# Nanobody binding to a bacterial DUF6898 domain-containing protein

Target, DUF6898 domain-containing protein: MTDNPLKNREVIIEFQQIGTIVRVSAMDVKTLTEAIIQGPANTPKPILERNALKKLEYTLKKKGIIPA

Starting nanobody (numbered sequentially, not by an antibody scheme): QVQLVESGGGLVQPGGSLRLSCAASGFTSSSLIISSMGWFRQAPGQGLEAVAAIISIRGTKYYADSVKGRFTISRDNSKNTLYLQMNSLRAEDTAVYYCAAVVLDLGLGDETEKYWGQGTLVTVSS

All structures and outcomes here were computed, and none was measured.

## CDR2 and its neighbours

Introducing Ile57 to Leu in the binder's CDR2 left predicted binding about the same. Both isomers rested against target Gln16, so moving the branch of the side chain apparently mattered little in this setting. The parent sequence, the best design so far, was kept.

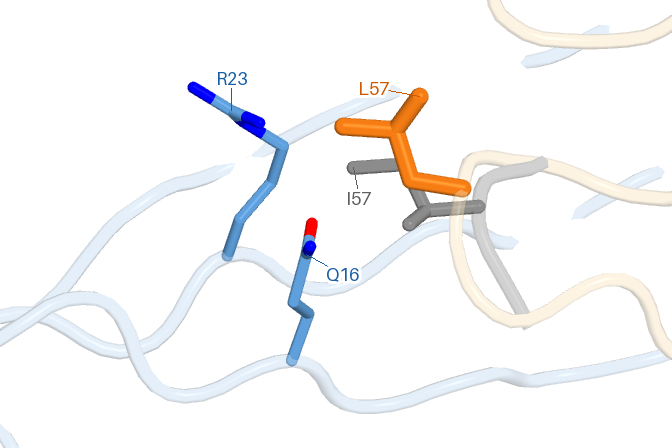
Ile57 to Leu near target Gln16 and Arg23, with the old side chain gray, the new one orange and target residues blue. Only one of the repeated predictions is pictured each time, with dashes for its possible hydrogen bonds; the discussion ignores those that don't recur across predictions.

The variant with Ser36 to Lys, Ser56 to Tyr and Ile57 to Gly was predicted to bind far less strongly than the parent sequence and was dropped. Binder Ser36 had hydrogen-bonded to target Glu34, Ser56 had grazed the surface, and Ile57 had met target Gln16. The variant could not be placed reliably. Enlarging two serines may have crowded the interface, while glycine offered nothing to pack.

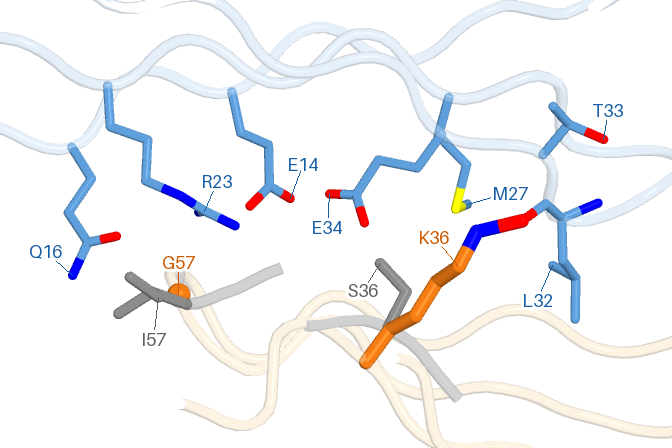
Ser36 to Lys and Ile57 to Gly, with target Gln16, Met27, Leu32 and Glu34.

The read on Ala53 to Leu, Ile57 to Thr and Tyr62 to Leu was a predicted loss in affinity, so none was kept. Binder Ala53 had lain close to target Met27 and Leu32, Ile57 against target Gln16, and Tyr62 against target Glu10 and Val29. With no dependable model of the new complex, crowding at 53 and poorer packing at 57 or 62 all remained possible causes.

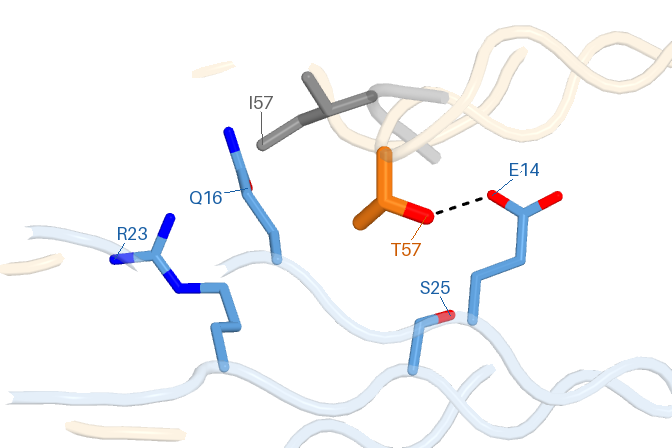
Ile57 to Thr, with target Glu14, Gln16, Arg23 and Ser25.

## The margins of the three loops

Relative to the parent sequence, Gly59 to Tyr seemed to leave modelled complex formation unaffected. Like the glycine, the tyrosine only brushed target Glu14. A hydrogen bond appeared between binder Ser56 and target Glu34 without evident benefit, and the mutation was not adopted.

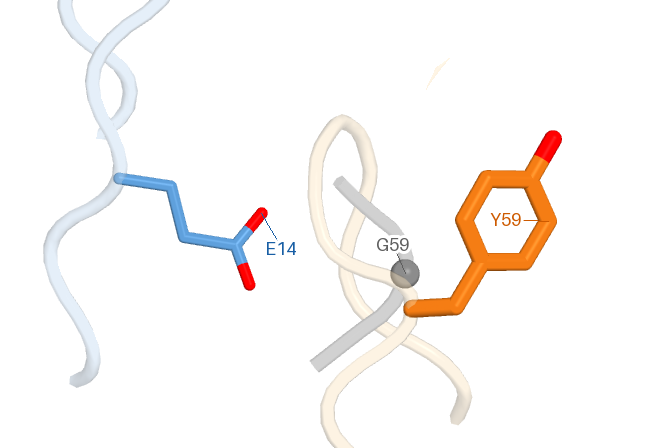
Gly59 to Tyr beside target Glu14.

With Leu106 to Ile in CDR3, predicted affinity was maintained. Either side chain made only glancing contact with target Arg23, which probably left little for a change of shape to affect. Leu106 stayed.

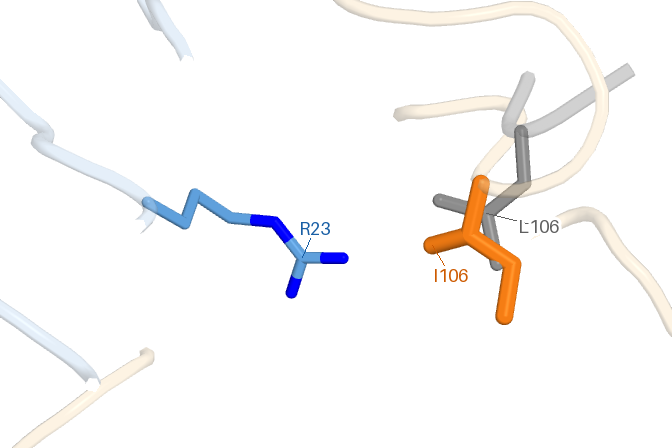
Leu106 to Ile beside target Arg23.

The Met37 to Tyr variant was expected to keep the affinity of the parent sequence. This CDR1 position hardly reached target Leu32, even with an aromatic ring. Binder Ser56 picked up a contact with target Glu14, but the mutation was not carried forward.

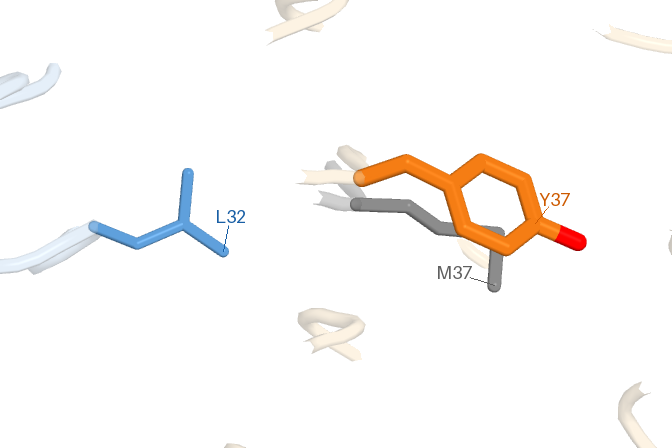
Met37 to Tyr beside target Leu32.

## The target strands around Glu14 and Glu34

Introducing Ile34 to Phe, Ile55 to Pro and Val102 to Lys raised predicted binding, and this variant became the parent sequence. Binder position 34 had no lasting contact before or after, and Pro55 kept the isoleucine's contacts with target Ile12, Glu14 and Met27. Lys102 stayed on target Leu32 but left Glu34 and approached the like charge of target Lys63.

Elsewhere, binder Ser36 moved its hydrogen bond from target Glu34 to the Leu32 backbone, and binder Ser56 bonded to Glu34 through both backbone and side chain. Framework contacts with target Lys30 and Thr31 were lost. The loops may have seated better, but no single mutation could be credited.

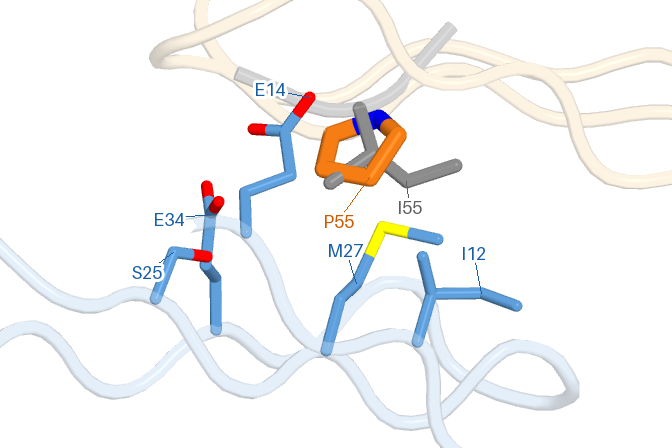
Ile55 to Pro, with target Ile12, Glu14, Met27 and Glu34.

The variant combining Ile57 to Leu, Leu104 to Ile and Glu111 to Ser bound more strongly in the prediction, and all three were carried forward. Binder Leu57 reached target Ile36, giving up contact with Val24 and a hydrogen bond to Gln16. Positions 104 and 111 had been disengaged, but Ile104 now lay against target Glu34 and Ile36, while Ser111 met target Thr33 and hydrogen-bonded to the Glu34 backbone and to Lys63.

Binder Gly109 also paired backbone to backbone with target Ile36. Replacing a long acidic side chain with a small hydroxyl one plausibly helped CDR3 lie along this strand, though that mutation was not tested alone.

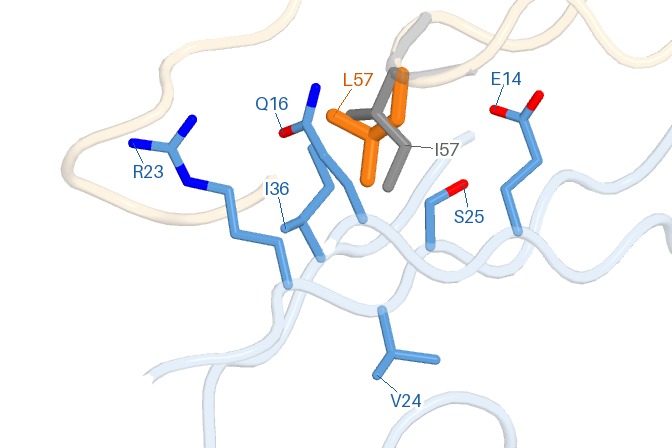
Ile57 to Leu, with target Glu14, Gln16, Arg23, Ser25 and Ile36.

For Pro55 to Leu, Leu57 to Ile and Ser111 to Glu, the computed verdict was a large loss in affinity, and the parent sequence stood. No trustworthy binding mode emerged. Leucine may have fitted poorly where proline had met target Ile12, Glu14 and Met27, and restoring glutamate removed the hydroxyl that had bonded to the backbone of target Glu34.

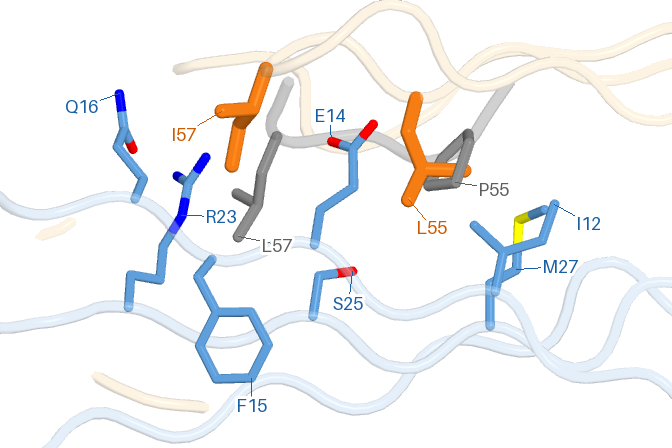
Leu57 to Ile and Pro55 to Leu, with target Ile12, Glu14, Gln16 and Met27.

Compared with the parent sequence, Ser36 to Lys, Ile54 to Val and Asp110 to Asn strongly disfavored the modelled complex and were discarded. The variant's placement was uncertain. Binder Ser36 had sat against target Met27 and bonded to the Leu32 backbone, a space probably too tight for lysine. Neutral asparagine could not keep Asp110's salt bridge with target Lys62, while Ile54 had scarcely met the target.

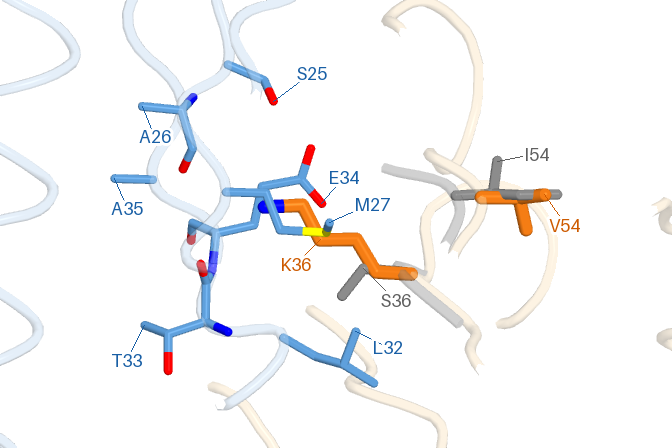
Ser36 to Lys and Ile54 to Val overlaid on the parent pose, with target Met27, Leu32 and Glu34.

With Leu57 to Ile, Leu108 to Val and Thr112 to Ser, predicted affinity worsened, and the variant was set aside. Binder Ile57 gained a backbone hydrogen bond to target Gln16 but no longer packed against it or Ile36. Position 108 lost its hydrogen bond to target Lys55, position 112 its faint contact with target Lys63, and Arg58 its bond to the backbone of target Phe15. These small losses may have added up.

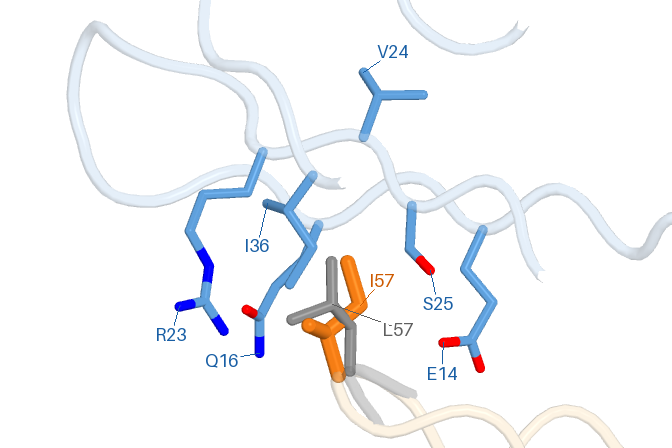
Leu57 to Ile, with target Glu14, Gln16, Arg23 and Ile36.

The Pro55 to Asn, Tyr62 to Val and Gly109 to Tyr variant was expected to lose much affinity and was rejected. It gave no convincing complex, leaving only the old contacts as clues. Asparagine put a polar group by nonpolar target Ile12 and Met27, and valine lacked the hydroxyl and ring with which Tyr62 had engaged target Glu10, Ile12 and Val29. A bulky residue at 109 may also have disturbed backbone pairing with target Ile36.

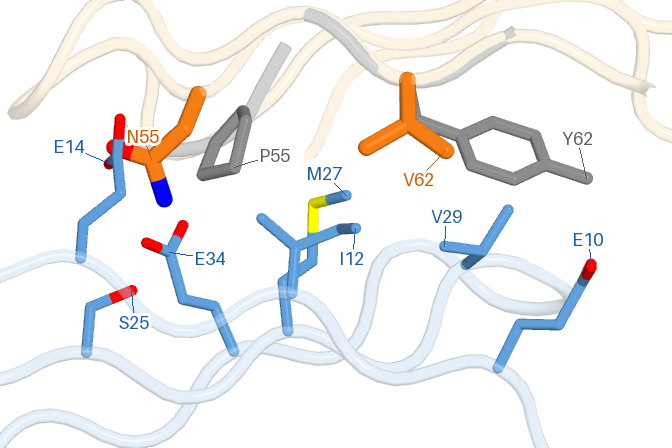
Pro55 to Asn and Tyr62 to Val overlaid on the parent pose, with target Glu10, Ile12, Met27 and Val29.

## Target Leu32 and the surrounding surface

Introducing Ser31 to Pro, Lys61 to Pro and Lys114 to Met raised predicted binding and gave a new parent sequence. Binder positions 31 and 61 made no persistent contact in either form, so contacts did not reveal what the prolines contributed. Met114 traded lysine's hydrogen bond to the backbone of target Thr31 for packing against Thr31 and Leu32, and binder Lys102 took up a bond to that backbone. Methionine plausibly suited the nonpolar leucine better, though its effect was not isolated.

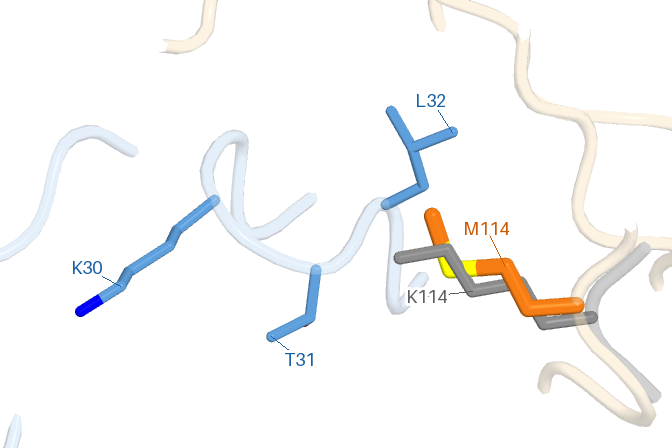
Lys114 to Met, with target Lys30, Thr31 and Leu32.

Assessed alone, Ser36 to Tyr gave far weaker predicted binding than the parent sequence, so serine stayed. No reliable bound arrangement was found. The serine had nestled against target Met27 while bonding to the Leu32 backbone, and a ring probably could not fit there. This single mutation strengthened the suspicion that lysine had also been too large.

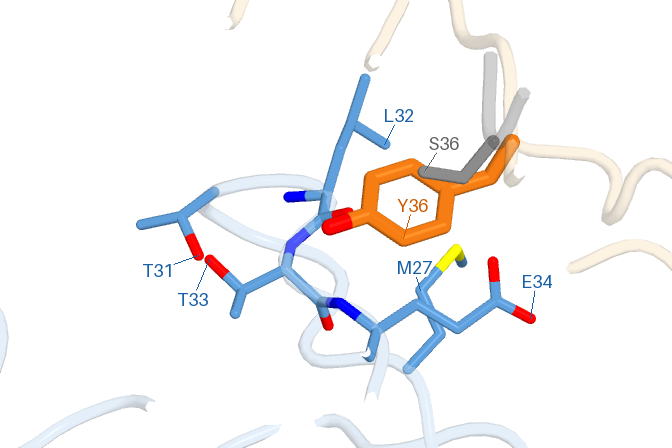
Ser36 to Tyr overlaid on the parent pose, with target Met27, Leu32 and Glu34.

The read on Lys102 to Tyr was a predicted gain in affinity, and it joined the parent sequence. The lysine's hydrogen bonds to target Thr31 and Thr33 disappeared, but the ring spread across target Leu32, Thr33, Glu34 and Lys63. A broad, uncharged side chain probably suited this surface beside a target lysine. Binder Phe34 also came to rest on target Arg23 and Ile36, and Asp110 formed a salt bridge with target Lys55, although binder Leu57, Arg58 and Leu108 shed contacts.

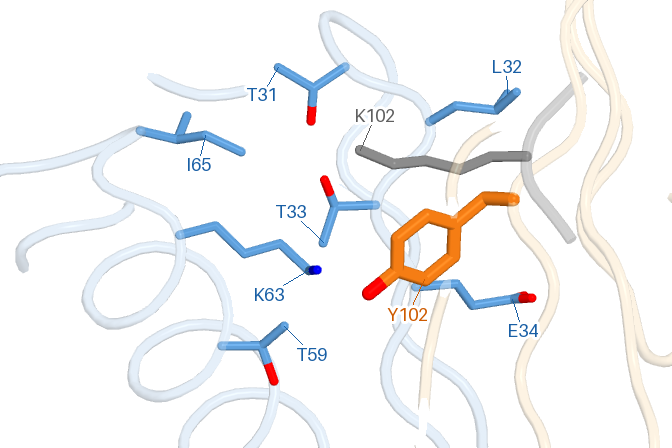
Lys102 to Tyr, with target Leu32, Thr33, Glu34 and Lys63.

Relative to that parent sequence, Tyr102 to Val seemed to disfavor modelled complex formation and was not kept. Valine, the starting residue, reached only target Leu32, and the salt bridge from binder Asp110 to target Lys55 was lost. Since valine is also uncharged, tyrosine's advantage probably involved its size and shape.

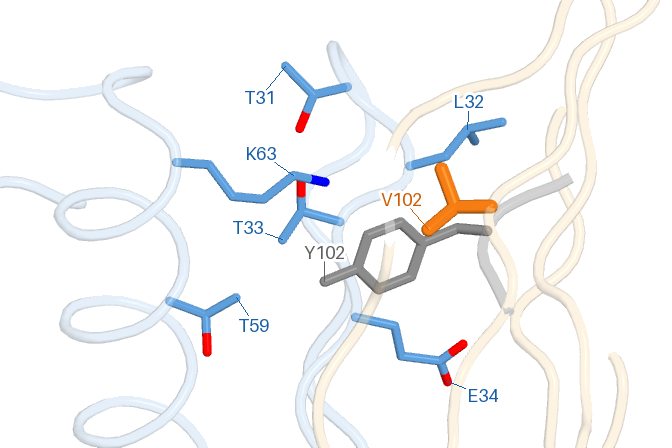
Tyr102 to Val, with target Leu32, Thr33, Glu34 and Lys63.

With Ser36 to Lys, Tyr62 to Phe and Ile104 to Leu, predicted affinity worsened sharply, and the parent sequence was retained. The complex could not be modelled with confidence. Binder Tyr62 had covered target Ile12 and Val29, and Ile104 had met target Glu34 and Ile36. Both replacements were conservative, leaving lysine at 36 the likeliest, though unproven, cause.

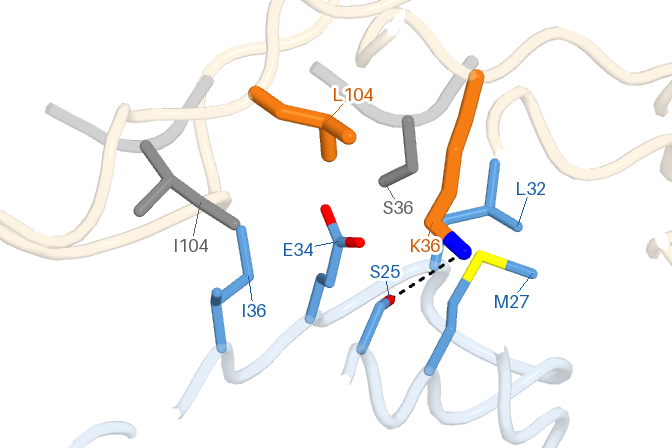
Ser36 to Lys and Ile104 to Leu, with target Met27, Leu32, Glu34 and Ile36.

The Pro55 to Tyr, Thr60 to Gln and Ile104 to Phe variant was predicted to lose a great deal of affinity and was dropped. It too lacked a credible placement. Binder Pro55 and Thr60 had both fitted against target Ile12 and Glu14, with Thr60 also hydrogen-bonding to Glu14, while Ile104 had lain on target Glu34 and Ile36. All three replacements were larger and may have held the surfaces apart.

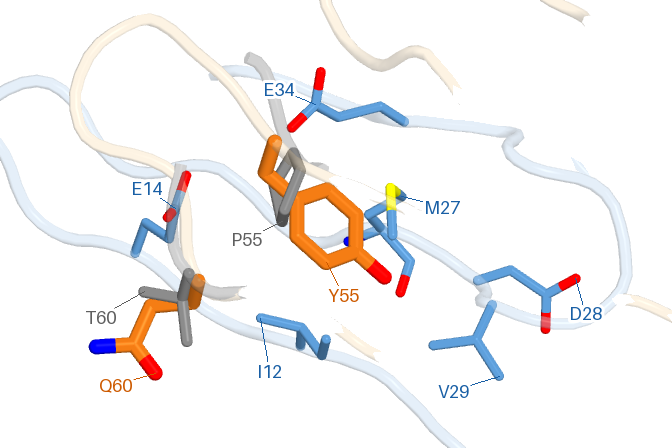
Pro55 to Tyr and Thr60 to Gln overlaid on the parent pose, with target Ile12, Glu14 and Met27.

## The whole interface

The best design overall was the variant that introduced Lys102 to Tyr: QVQLVESGGGLVQPGGSLRLSCAASGFTSSPLIFSSMGWFRQAPGQGLEAVAAIPSLRGTPYYADSVKGRFTISRDNSKNTLYLQMNSLRAEDTAVYYCAAYVIDLGLGDSTEMYWGQGTLVTVSS

It carried Pro31, Phe34, Pro55, Leu57, Pro61, Tyr102, Ile104, Ser111 and Met114. Its predicted binding was far better than that of the starting nanobody, and its interface was modelled confidently.

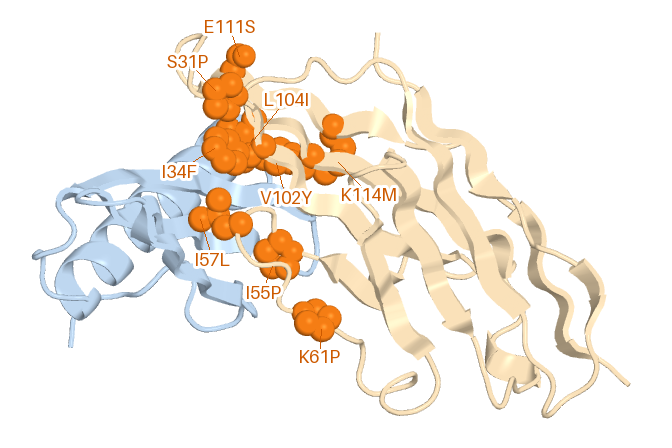
The final complex, with the target pale blue, the binder pale orange and side chains that differ from the start as orange spheres.

The predictions favored compact binder residues at the centre: Ser36 bonding to the backbone of target Leu32, Pro55 against target Ile12 and Met27, and the hydroxyls of Ser56 and Thr60 bonding to target Glu34 and Glu14, respectively. Around these they favored aromatic or nonpolar side chains. Tyr102, spanning target Leu32 to Glu34 and Lys63, had the most direct support. Leu57, Ile104 and Met114 arrived in groups of mutations, as did the small Ser111. Tyr62 on target Ile12 and Val29, and Asp110 facing the target's helical lysines, were retained throughout.

The clearest thing to avoid was a large side chain at binder position 36, followed by shrinking Tyr102 to valine. Every variant that replaced Pro55, Thr60, Tyr62, Gly109 or Asp110 was also predicted to bind less well, but always alongside other mutations, so those warnings were less certain.